The target is a bacterial deoxycytidine triphosphate deaminase: MSILVDHEIRDEVAKGRLIIEPYEDRLIQPNSYDVRLADRFSWHEDSDEEIDPFKPETVTANVVECVQDSIVLNPYEFILGATLEALCLPDDIVGQLTGKSSLARLGVMVHVTAGFIDAGFSHPPAQITLEILNVGNRPVRLHAGMSIGQMVFTRTAPCELPYHKKPGAKYNGQQAAAHSKYYLNKAKV

The starting design is an 84-residue minibinder: MSVVHLRLRALGESAEEREARRAALRAQVETYSKPDLIITIIHLARQSSGTLVTRAGRRAYRAYLRTLSHDELLAIAKELIDAD

This is the structural model for those sequences.
Amino acid sequence: MSILVDHEIRDEVAKGRLIIEPYEDRLIQPNSYDVRLADRFSWHEDSDEEIDPFKPETVTANVVECVQDSIVLNPYEFILGATLEALCLPDDIVGQLTGKSSLARLGVMVHVTAGFIDAGFSHPPAQITLEILNVGNRPVRLHAGMSIGQMVFTRTAPCELPYHKKPGAKYNGQQAAAHSKYYLNKAKV
Amino acid sequence: MSVVHLRLRALGESAEEREARRAALRAQVETYSKPDLIITIIHLARQSSGTLVTRAGRRAYRAYLRTLSHDELLAIAKELIDAD
Repeated sequence: MSILVDHEIRDEVAKGRLIIEPYEDRLIQPNSYDVRLADRFSWHEDSDEEIDPFKPETVTANVVECVQDSIVLNPYEFILGATLEALCLPDDIVGQLTGKSSLARLGVMVHVTAGFIDAGFSHPPAQITLEILNVGNRPVRLHAGMSIGQMVFTRTAPCELPYHKKPGAKYNGQQAAAHSKYYLNKAKV
Repeated sequence: MSVVHLRLRALGESAEEREARRAALRAQVETYSKPDLIITIIHLARQSSGTLVTRAGRRAYRAYLRTLSHDELLAIAKELIDAD
């Protein structure tokens, strides 16, 4: 099991096994594929009200979902964005999203907790949700279309139950940054 | 409160698409409750106002907006949409 190098990524795309839409060959790096920022974002506006992951009304309260070609990320703000590229991974390739060093040096962290993309994500192809946090002390403007991160692809043995076949797959086939669906995991009744 | 959906300037938007978007958003906000208008106003204003960079600044502005009437909030939202 190994990280796909430049020509392996290109070959998997050419075979139609790995789908990257839109695809641009120039975005291939030695061991990764550069991904860009979409124009879709979501977050919770400031509130003193508690979010309880098991209470859907608290999860959706004060949520803004927007389309805009740039967004200012103020200090300590957390937002959801999406890759411009929609992906479909075969059952024997996993993805890992990592940020870019040049953005991190401006205090912008991409991928806060969940950068691991299961084999079989997604049918139909779907954009990857980005967790974006400004840990710096100055506002930063992000532009749709900018290079925002890089995907590392790793070949694995074929899984028995790929993502698109999992019962309760919450984000299969979704578009853009979606608000959390944690409340679907288990209702406490 | 519901999720607030704002279609602002999209990537690759033409001048004609921008004008249609602005008109659609002006119509959309006429249906908003006061809480949703306040969220919209803060979102639009924070993109350009230095006093809204901090959480404390946004909290103070939200408290002020809560004192306004629905008509006053709607006028502010439309002004910000027109300036976008």

The site centres on an exposed target strand, V63 to V67, with which the binder's first strand pairs through backbone hydrogen bonds. The loop that follows reaches target D69, D39 and A144. The binder's second helix lies against target W43, Q68 and I71, and its third helix presents arginines to an acidic patch around target D46, D48 and E77.

All structures and effects described here are computed, and none has been confirmed by experiment. Each step alters the working design, meaning the best design so far, and is judged against it.

## Step 1: R58→K

Consider R58→K in the binder's third helix, which is predicted to worsen binding. Lysine keeps arginine's salt bridges to target D46 and E77 and also reaches target E45, but neighbouring binder R59 loses its bridge to target D48. Preserving the charge may not preserve the geometry of the surrounding network. The change is dropped.

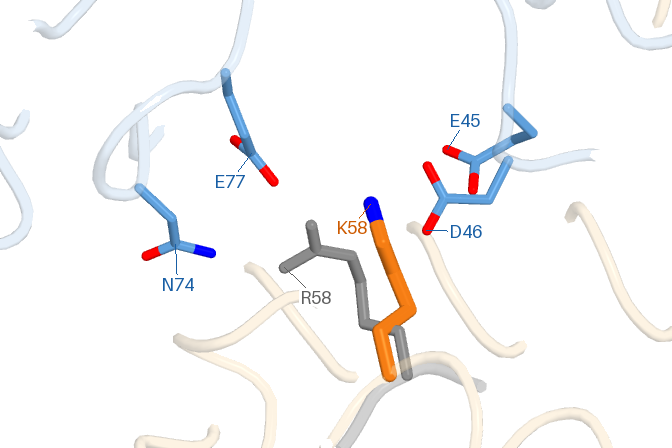
R58→K beside target E45, D46, N74 and E77, with the old side chain in gray, the new one in orange and target residues in blue. In every panel, a dashed line is a polar contact in that particular model; the discussion ignores those that don't recur across predictions.

## Step 2: I39→L, V53→H, R55→E, R58→K

Four changes are made to the binder: I39→L, V53→H, R55→E and R58→K. The predicted outcome is a large decline in binding, with no reliable placement on the target. In the working design, binder V53 rests on target P75 and P139, and binder R55 lies against target D46. Histidine may fit poorly on the prolines, and glutamate may repel the aspartate, but neither is tested alone. None of the changes is kept.

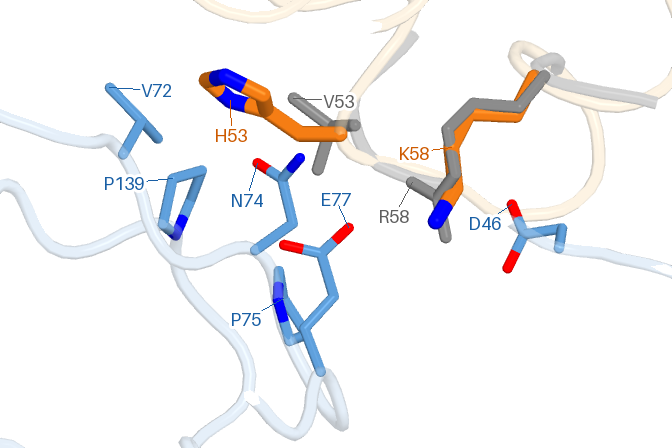
V53→H and R58→K, laid onto the earlier pose near target D46, P75, E77 and P139.

## Step 3: R9→P

Predicted affinity with R9→P falls far below that of the working design. In the loop after the binder's strand, R9 lies against target D69 and shares a backbone hydrogen bond with it, whereas proline only grazes target Q68 and D69. Binder L11 also leaves target D39 and A144 to bond with target D69. Proline restricts the backbone and may redirect the loop, though that need not be the cause of the decline. The variant is set aside.

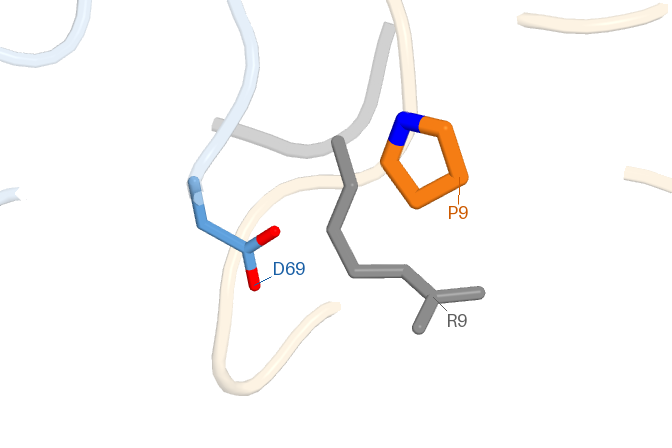
R9→P beside target D69.

## Step 4: V4→Y

Consider V4→Y in the binder's strand, which is expected to weaken binding. Tyrosine keeps valine's backbone bonds to target V63 and E65 and its contact with target V64. Elsewhere, binder H5 gains a hydrogen bond to target E65, and binder R62 loses its salt bridge to target D46. The local contacts do not explain the decline. Valine stays.

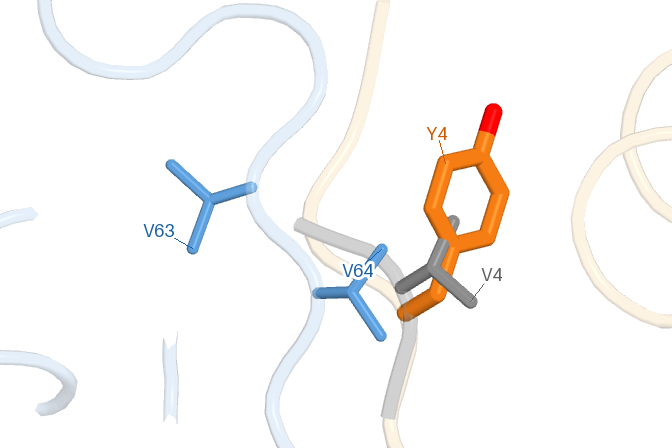
V4→Y beside target V63 and V64.

## Step 5: V3→R, H43→Y, Q47→R, V53→T

The binder receives V3→R, H43→Y, Q47→R and V53→T, and the computed outcome is a steep decline in binding. Binder R3 trades packing for a salt bridge to target E65, while binder Y43 retains histidine's partners, target W43 and Q68. Binder position 47 gives up target I71, V72 and R141 for a hydrogen bond to target Q68, and binder T53 moves from the target prolines to target N74. The new polar contacts seem a poor exchange for the lost fit, and the set is discarded.

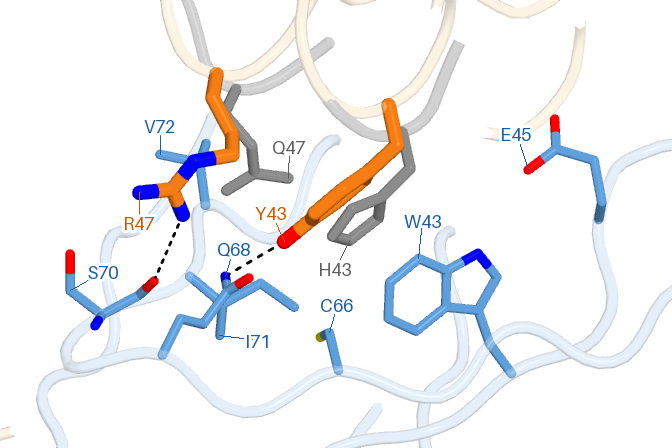
H43→Y and Q47→R near target W43, Q68, I71 and V72.

## Step 6: Q47→R

Predicted affinity with Q47→R alone declines from the working design. On the second helix, glutamine lies against target I71, hydrogen-bonds to the backbone of target V72, and uses its own backbone to bond with target R141. Arginine instead finds target D69 and the backbone of target S70. The longer side chain probably cannot settle where glutamine does, and its salt bridge appears not to compensate. Glutamine stays.

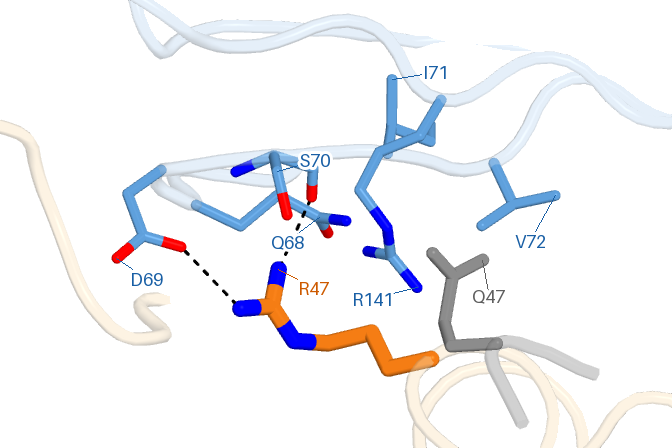
Q47→R among target D69, S70, I71, V72 and R141.

## Step 7: L6→M

Consider L6→M in the binder's strand, which worsens modelled binding. The backbone bonds to target E65 and V67 survive, but leucine's contact with target V64 disappears. A flexible, unbranched side chain may sit less well across the paired strands than a branched one. The change is dropped.

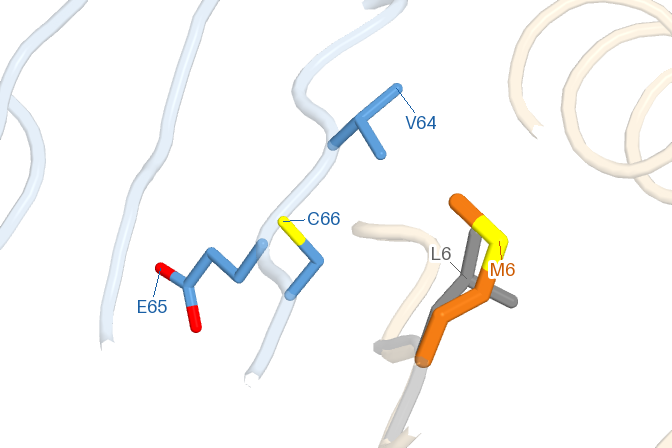
L6→M beside target V64, E65 and C66.

## Step 8: M1→F, R7→L, L8→F, R55→E

Four changes are made: M1→F, R7→L, L8→F and R55→E. Predicted binding drops sharply, and the complex has no dependable arrangement. Binder M1, R7 and L8 previously touch target N62, V67 and Q68, respectively. New side chains could disturb the strand pairing, and binder E55 again puts an acid near target D46, but these effects cannot be separated. The working design stands.

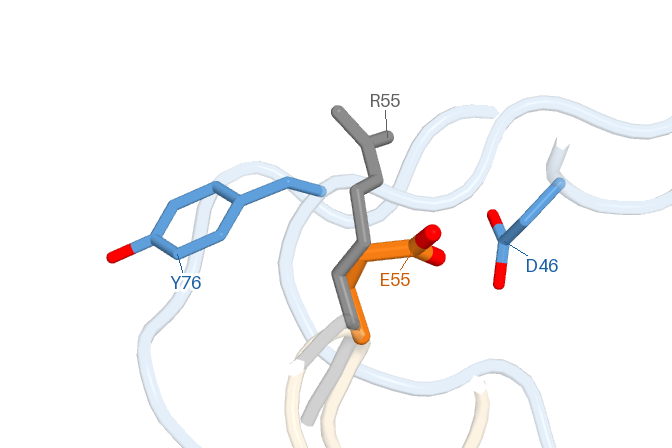
R55→E, laid onto the earlier pose near target D46 and Y76.

## Step 9: R9→P, E13→M

Predicted affinity with R9→P and E13→M together improves on the working design. As in step 3, proline loses the backbone bond to target D69, and binder L11 shifts there from target D39 and A144. Binder H5 gains a hydrogen bond to target E65, while binder R7 approaches the like-charged target R40.

Binder loop position 13 has no lasting target contact with either side chain, yet E13→M is all that distinguishes this variant from step 3. Removing a negative charge near an acidic surface may help, but the contacts do not explain the reversal. Both changes are carried forward.

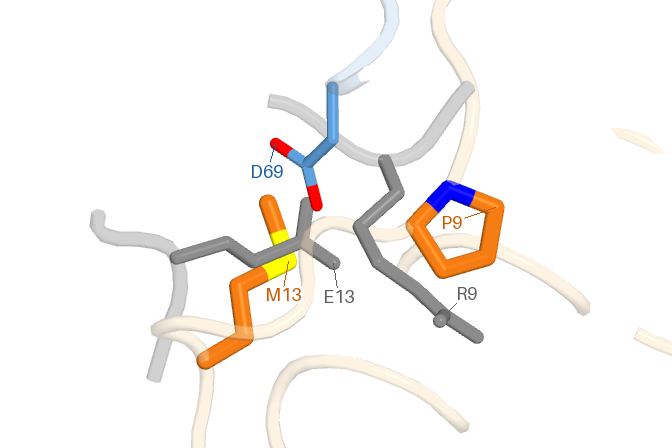
R9→P and E13→M, with target D69.

## Step 10: H5→P, L6→I

Consider H5→P with L6→I, which leaves predicted binding about the same. Proline gives up histidine's hydrogen bond to target E65. Isoleucine keeps the strand pairing and touches target V64, a contact that leucine lacks in the current working design. The following binder loop also regains contact with target D39. Gains and losses may cancel, and neither change is kept.

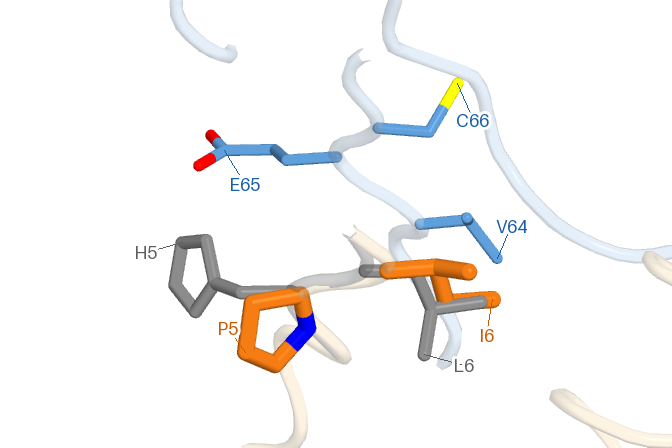
H5→P and L6→I beside target V64, E65 and C66.

## Step 11: L6→I

A single change is made to the binder, L6→I, and computed binding is essentially unchanged. The backbone bonds to target E65 and V67 persist, suggesting that either branched side chain suits the strand. On the third helix, binder R55 and R59 take over from R58 in bridging to target D46. The working design keeps leucine.

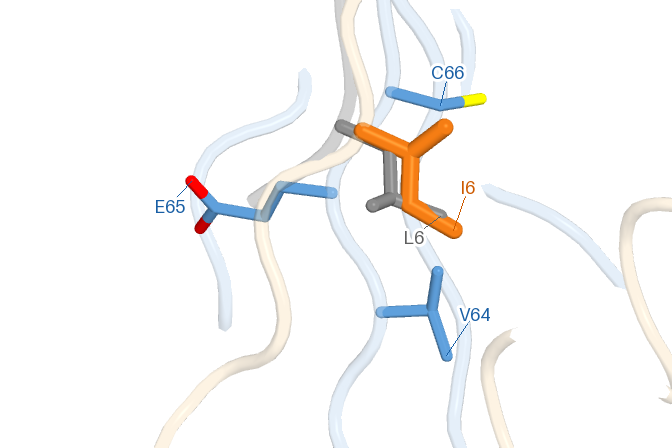
L6→I beside target V64, E65 and C66.

## Step 12: V4→E, R7→H, I42→L, R58→E

Predicted affinity with V4→E, R7→H, I42→L and R58→E falls greatly, and no trustworthy pose emerges. Binder V4 and R7 belong to the pairing strand, and binder I42 only brushes target E45. Binder R58 bridges to target D46 and E77, so reversing its charge is a plausible, though unisolated, source of repulsion. All four are dropped.

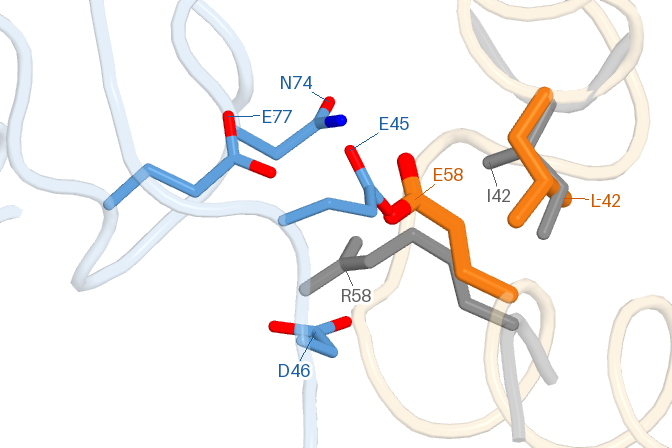
R58→E and I42→L, laid onto the earlier pose near target E45, D46, N74 and E77.

## Step 13: S2→G, V3→T, L6→I, R46→K

Consider S2→G, V3→T, L6→I and R46→K, which together are predicted to improve binding. Binder G2 remains peripheral, T3 keeps valine's contacts with target V63 and E65, and binder K46 preserves the salt bridge to target E77. Binder I6 now meets target V64.

On the second helix, binder I39 settles against target E45 and V64, and binder H43 moves from target C66 to I71. Closer packing may outweigh the loss of binder R58's bridge to target D46. No single change can take the credit, and L6→I alone is neutral in step 11. All four are carried forward.

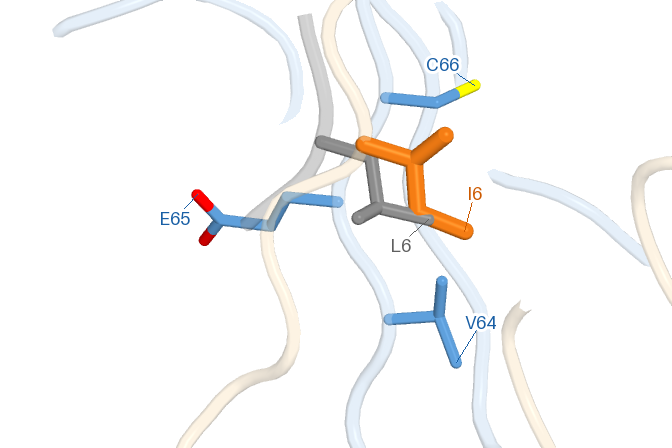
L6→I with target V64, E65 and C66.

## Step 14: A10→K, L11→E, I39→H, L52→K

The binder receives A10→K, L11→E, I39→H and L52→K. The expected outcome is much weaker binding, and the binder cannot be placed with confidence. Binder A10 and L52 are marginal contacts, but L11 in the working design again rests on target D39 and A144, and binder I39 covers target V64. Glutamate beside an aspartate, and histidine over a valine, could each spoil that fit. The set is discarded.

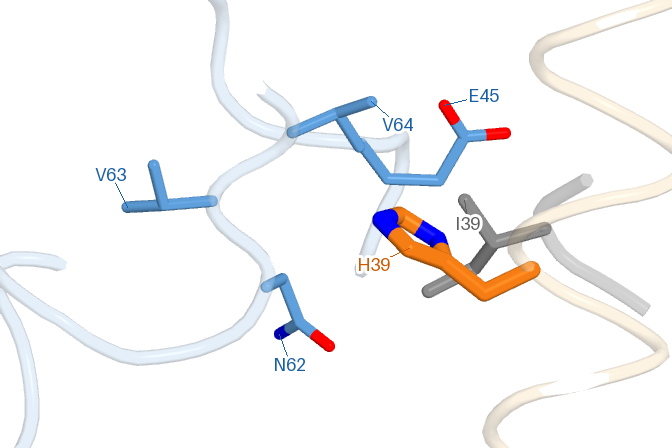
I39→H, laid onto the earlier pose near target E45, N62, V63 and V64.

## Step 15: L25→F

Predicted affinity with L25→F improves on the working design. This position, in the binder's first helix, makes no persistent target contact before or after. Elsewhere, binder I6 gains contact with target C66, and binder H5 loses its hydrogen bond to target E65. The larger ring may adjust the binder's own packing, though the contacts offer no direct explanation. The change is kept.

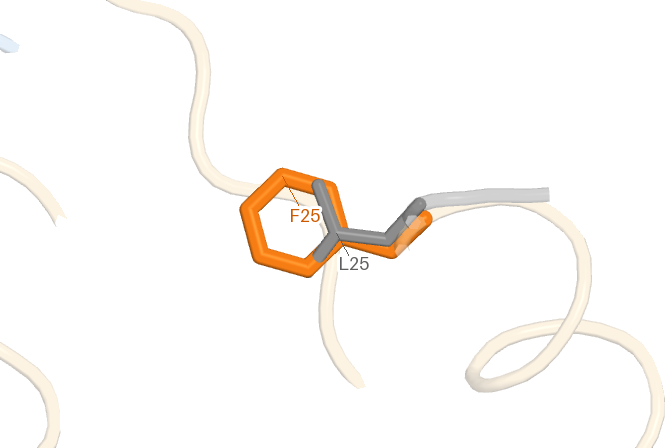
L25→F, with no target residue close enough to be drawn.

## Step 16: I6→R, R59→Q

Consider I6→R with R59→Q, which is predicted to worsen binding greatly and leaves the pose unresolved. Binder I6 sits on target V64 and C66, a nonpolar surface unlikely to welcome a charge. Binder R59 forms salt bridges with target D46 and D48, which neutral glutamine cannot make. Either loss could matter, and both changes are dropped.

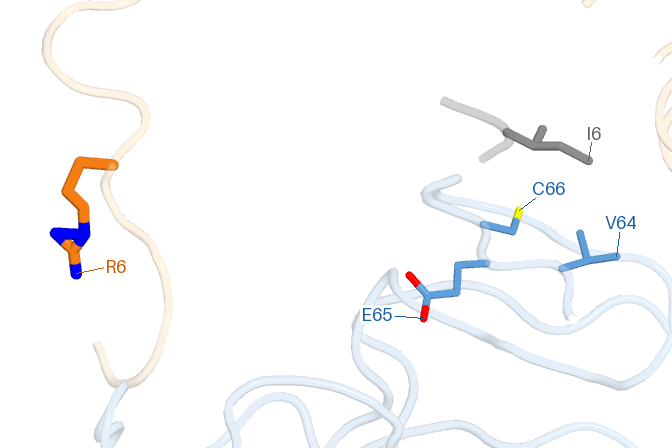
I6→R, laid onto the earlier pose near target V64, E65 and C66.

## Step 17: L8→F, A10→Y, L11→D, I42→Y

Four changes are made: L8→F, A10→Y, L11→D and I42→Y. The modelled outcome is a large decline in binding, without a credible pose. Binder L11 now nestles against target D39, L84 and A144, where aspartate would remove nonpolar surface and bring like charges together. The new rings may also crowd the interface, for example where binder L8 meets target Q68. None is kept.

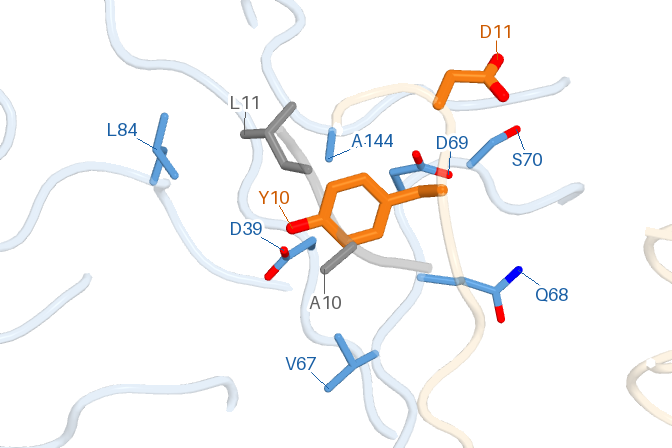
L11→D and A10→Y, laid onto the earlier pose near target D39, D69, L84 and A144.

## Step 18: H5→K, I42→D, T51→S, V53→A

Predicted affinity with H5→K, I42→D, T51→S and V53→A declines from the working design. Binder positions 5 and 51 have little or no target contact either way. Binder D42, however, places a negative charge near target E45, and binder A53 only skims target P75 and P139, which valine covers. Repulsion and lost packing may both contribute, despite new contacts from binder V4 and K46. The changes are dropped.

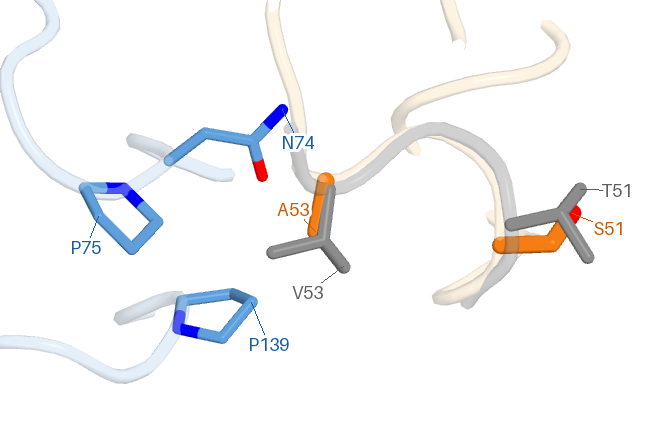
V53→A and T51→S near target N74, P75 and P139.

## The resulting design

The best design overall is the one from step 15: MGTVHIRLPALGMSAEEREARRAAFRAQVETYSKPDLIITIIHLAKQSSGTLVTRAGRRAYRAYLRTLSHDELLAIAKELIDAD

It carries S2→G, V3→T, L6→I, R9→P, E13→M, L25→F and R46→K. It is predicted to bind far better than the starting design, and its interface is modelled with confidence.

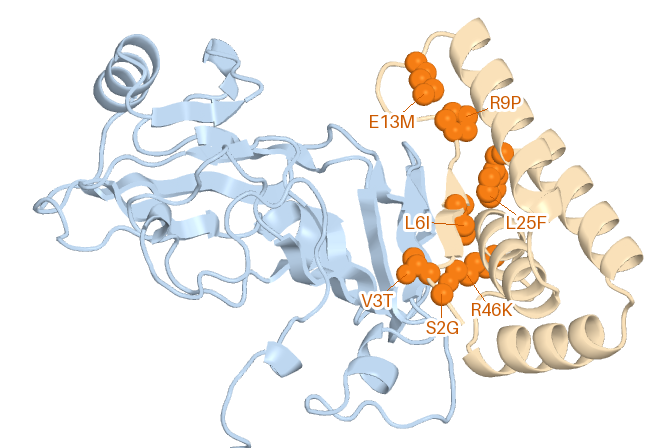
The whole final complex, with the target in pale blue, the binder in pale orange and side chains that differ from the start as orange spheres.

The predictions favor a binder strand whose positions 4, 6 and 8 pair with target V63, E65 and V67, with valine over tyrosine at 4 and isoleucine or leucine at 6. Around it, the favored design keeps nonpolar side chains: binder L11 against target L84 and A144, binder I39 against target V64, and binder V53 against target P75 and P139.

On the second helix, the predictions prefer glutamine to arginine at binder position 47, where it fits target I71 and V72, while binder H43 meets target W43 and Q68. Positive side chains at binder positions 46, 55, 58, 59 and 62 face target E45, D46, D48 and E77, with arginine preferred to lysine at 58. Binder R18 likewise pairs with target D69.

The predictions disfavor every variant that brings a new acidic residue to this interface, and those that put a charge on the nonpolar contacts at binder positions 6 or 11, although these changes always come with others. They also favor methionine at binder position 13, alongside proline at 9, and phenylalanine at 25, so side chains that never steadily touch the target deserve attention too.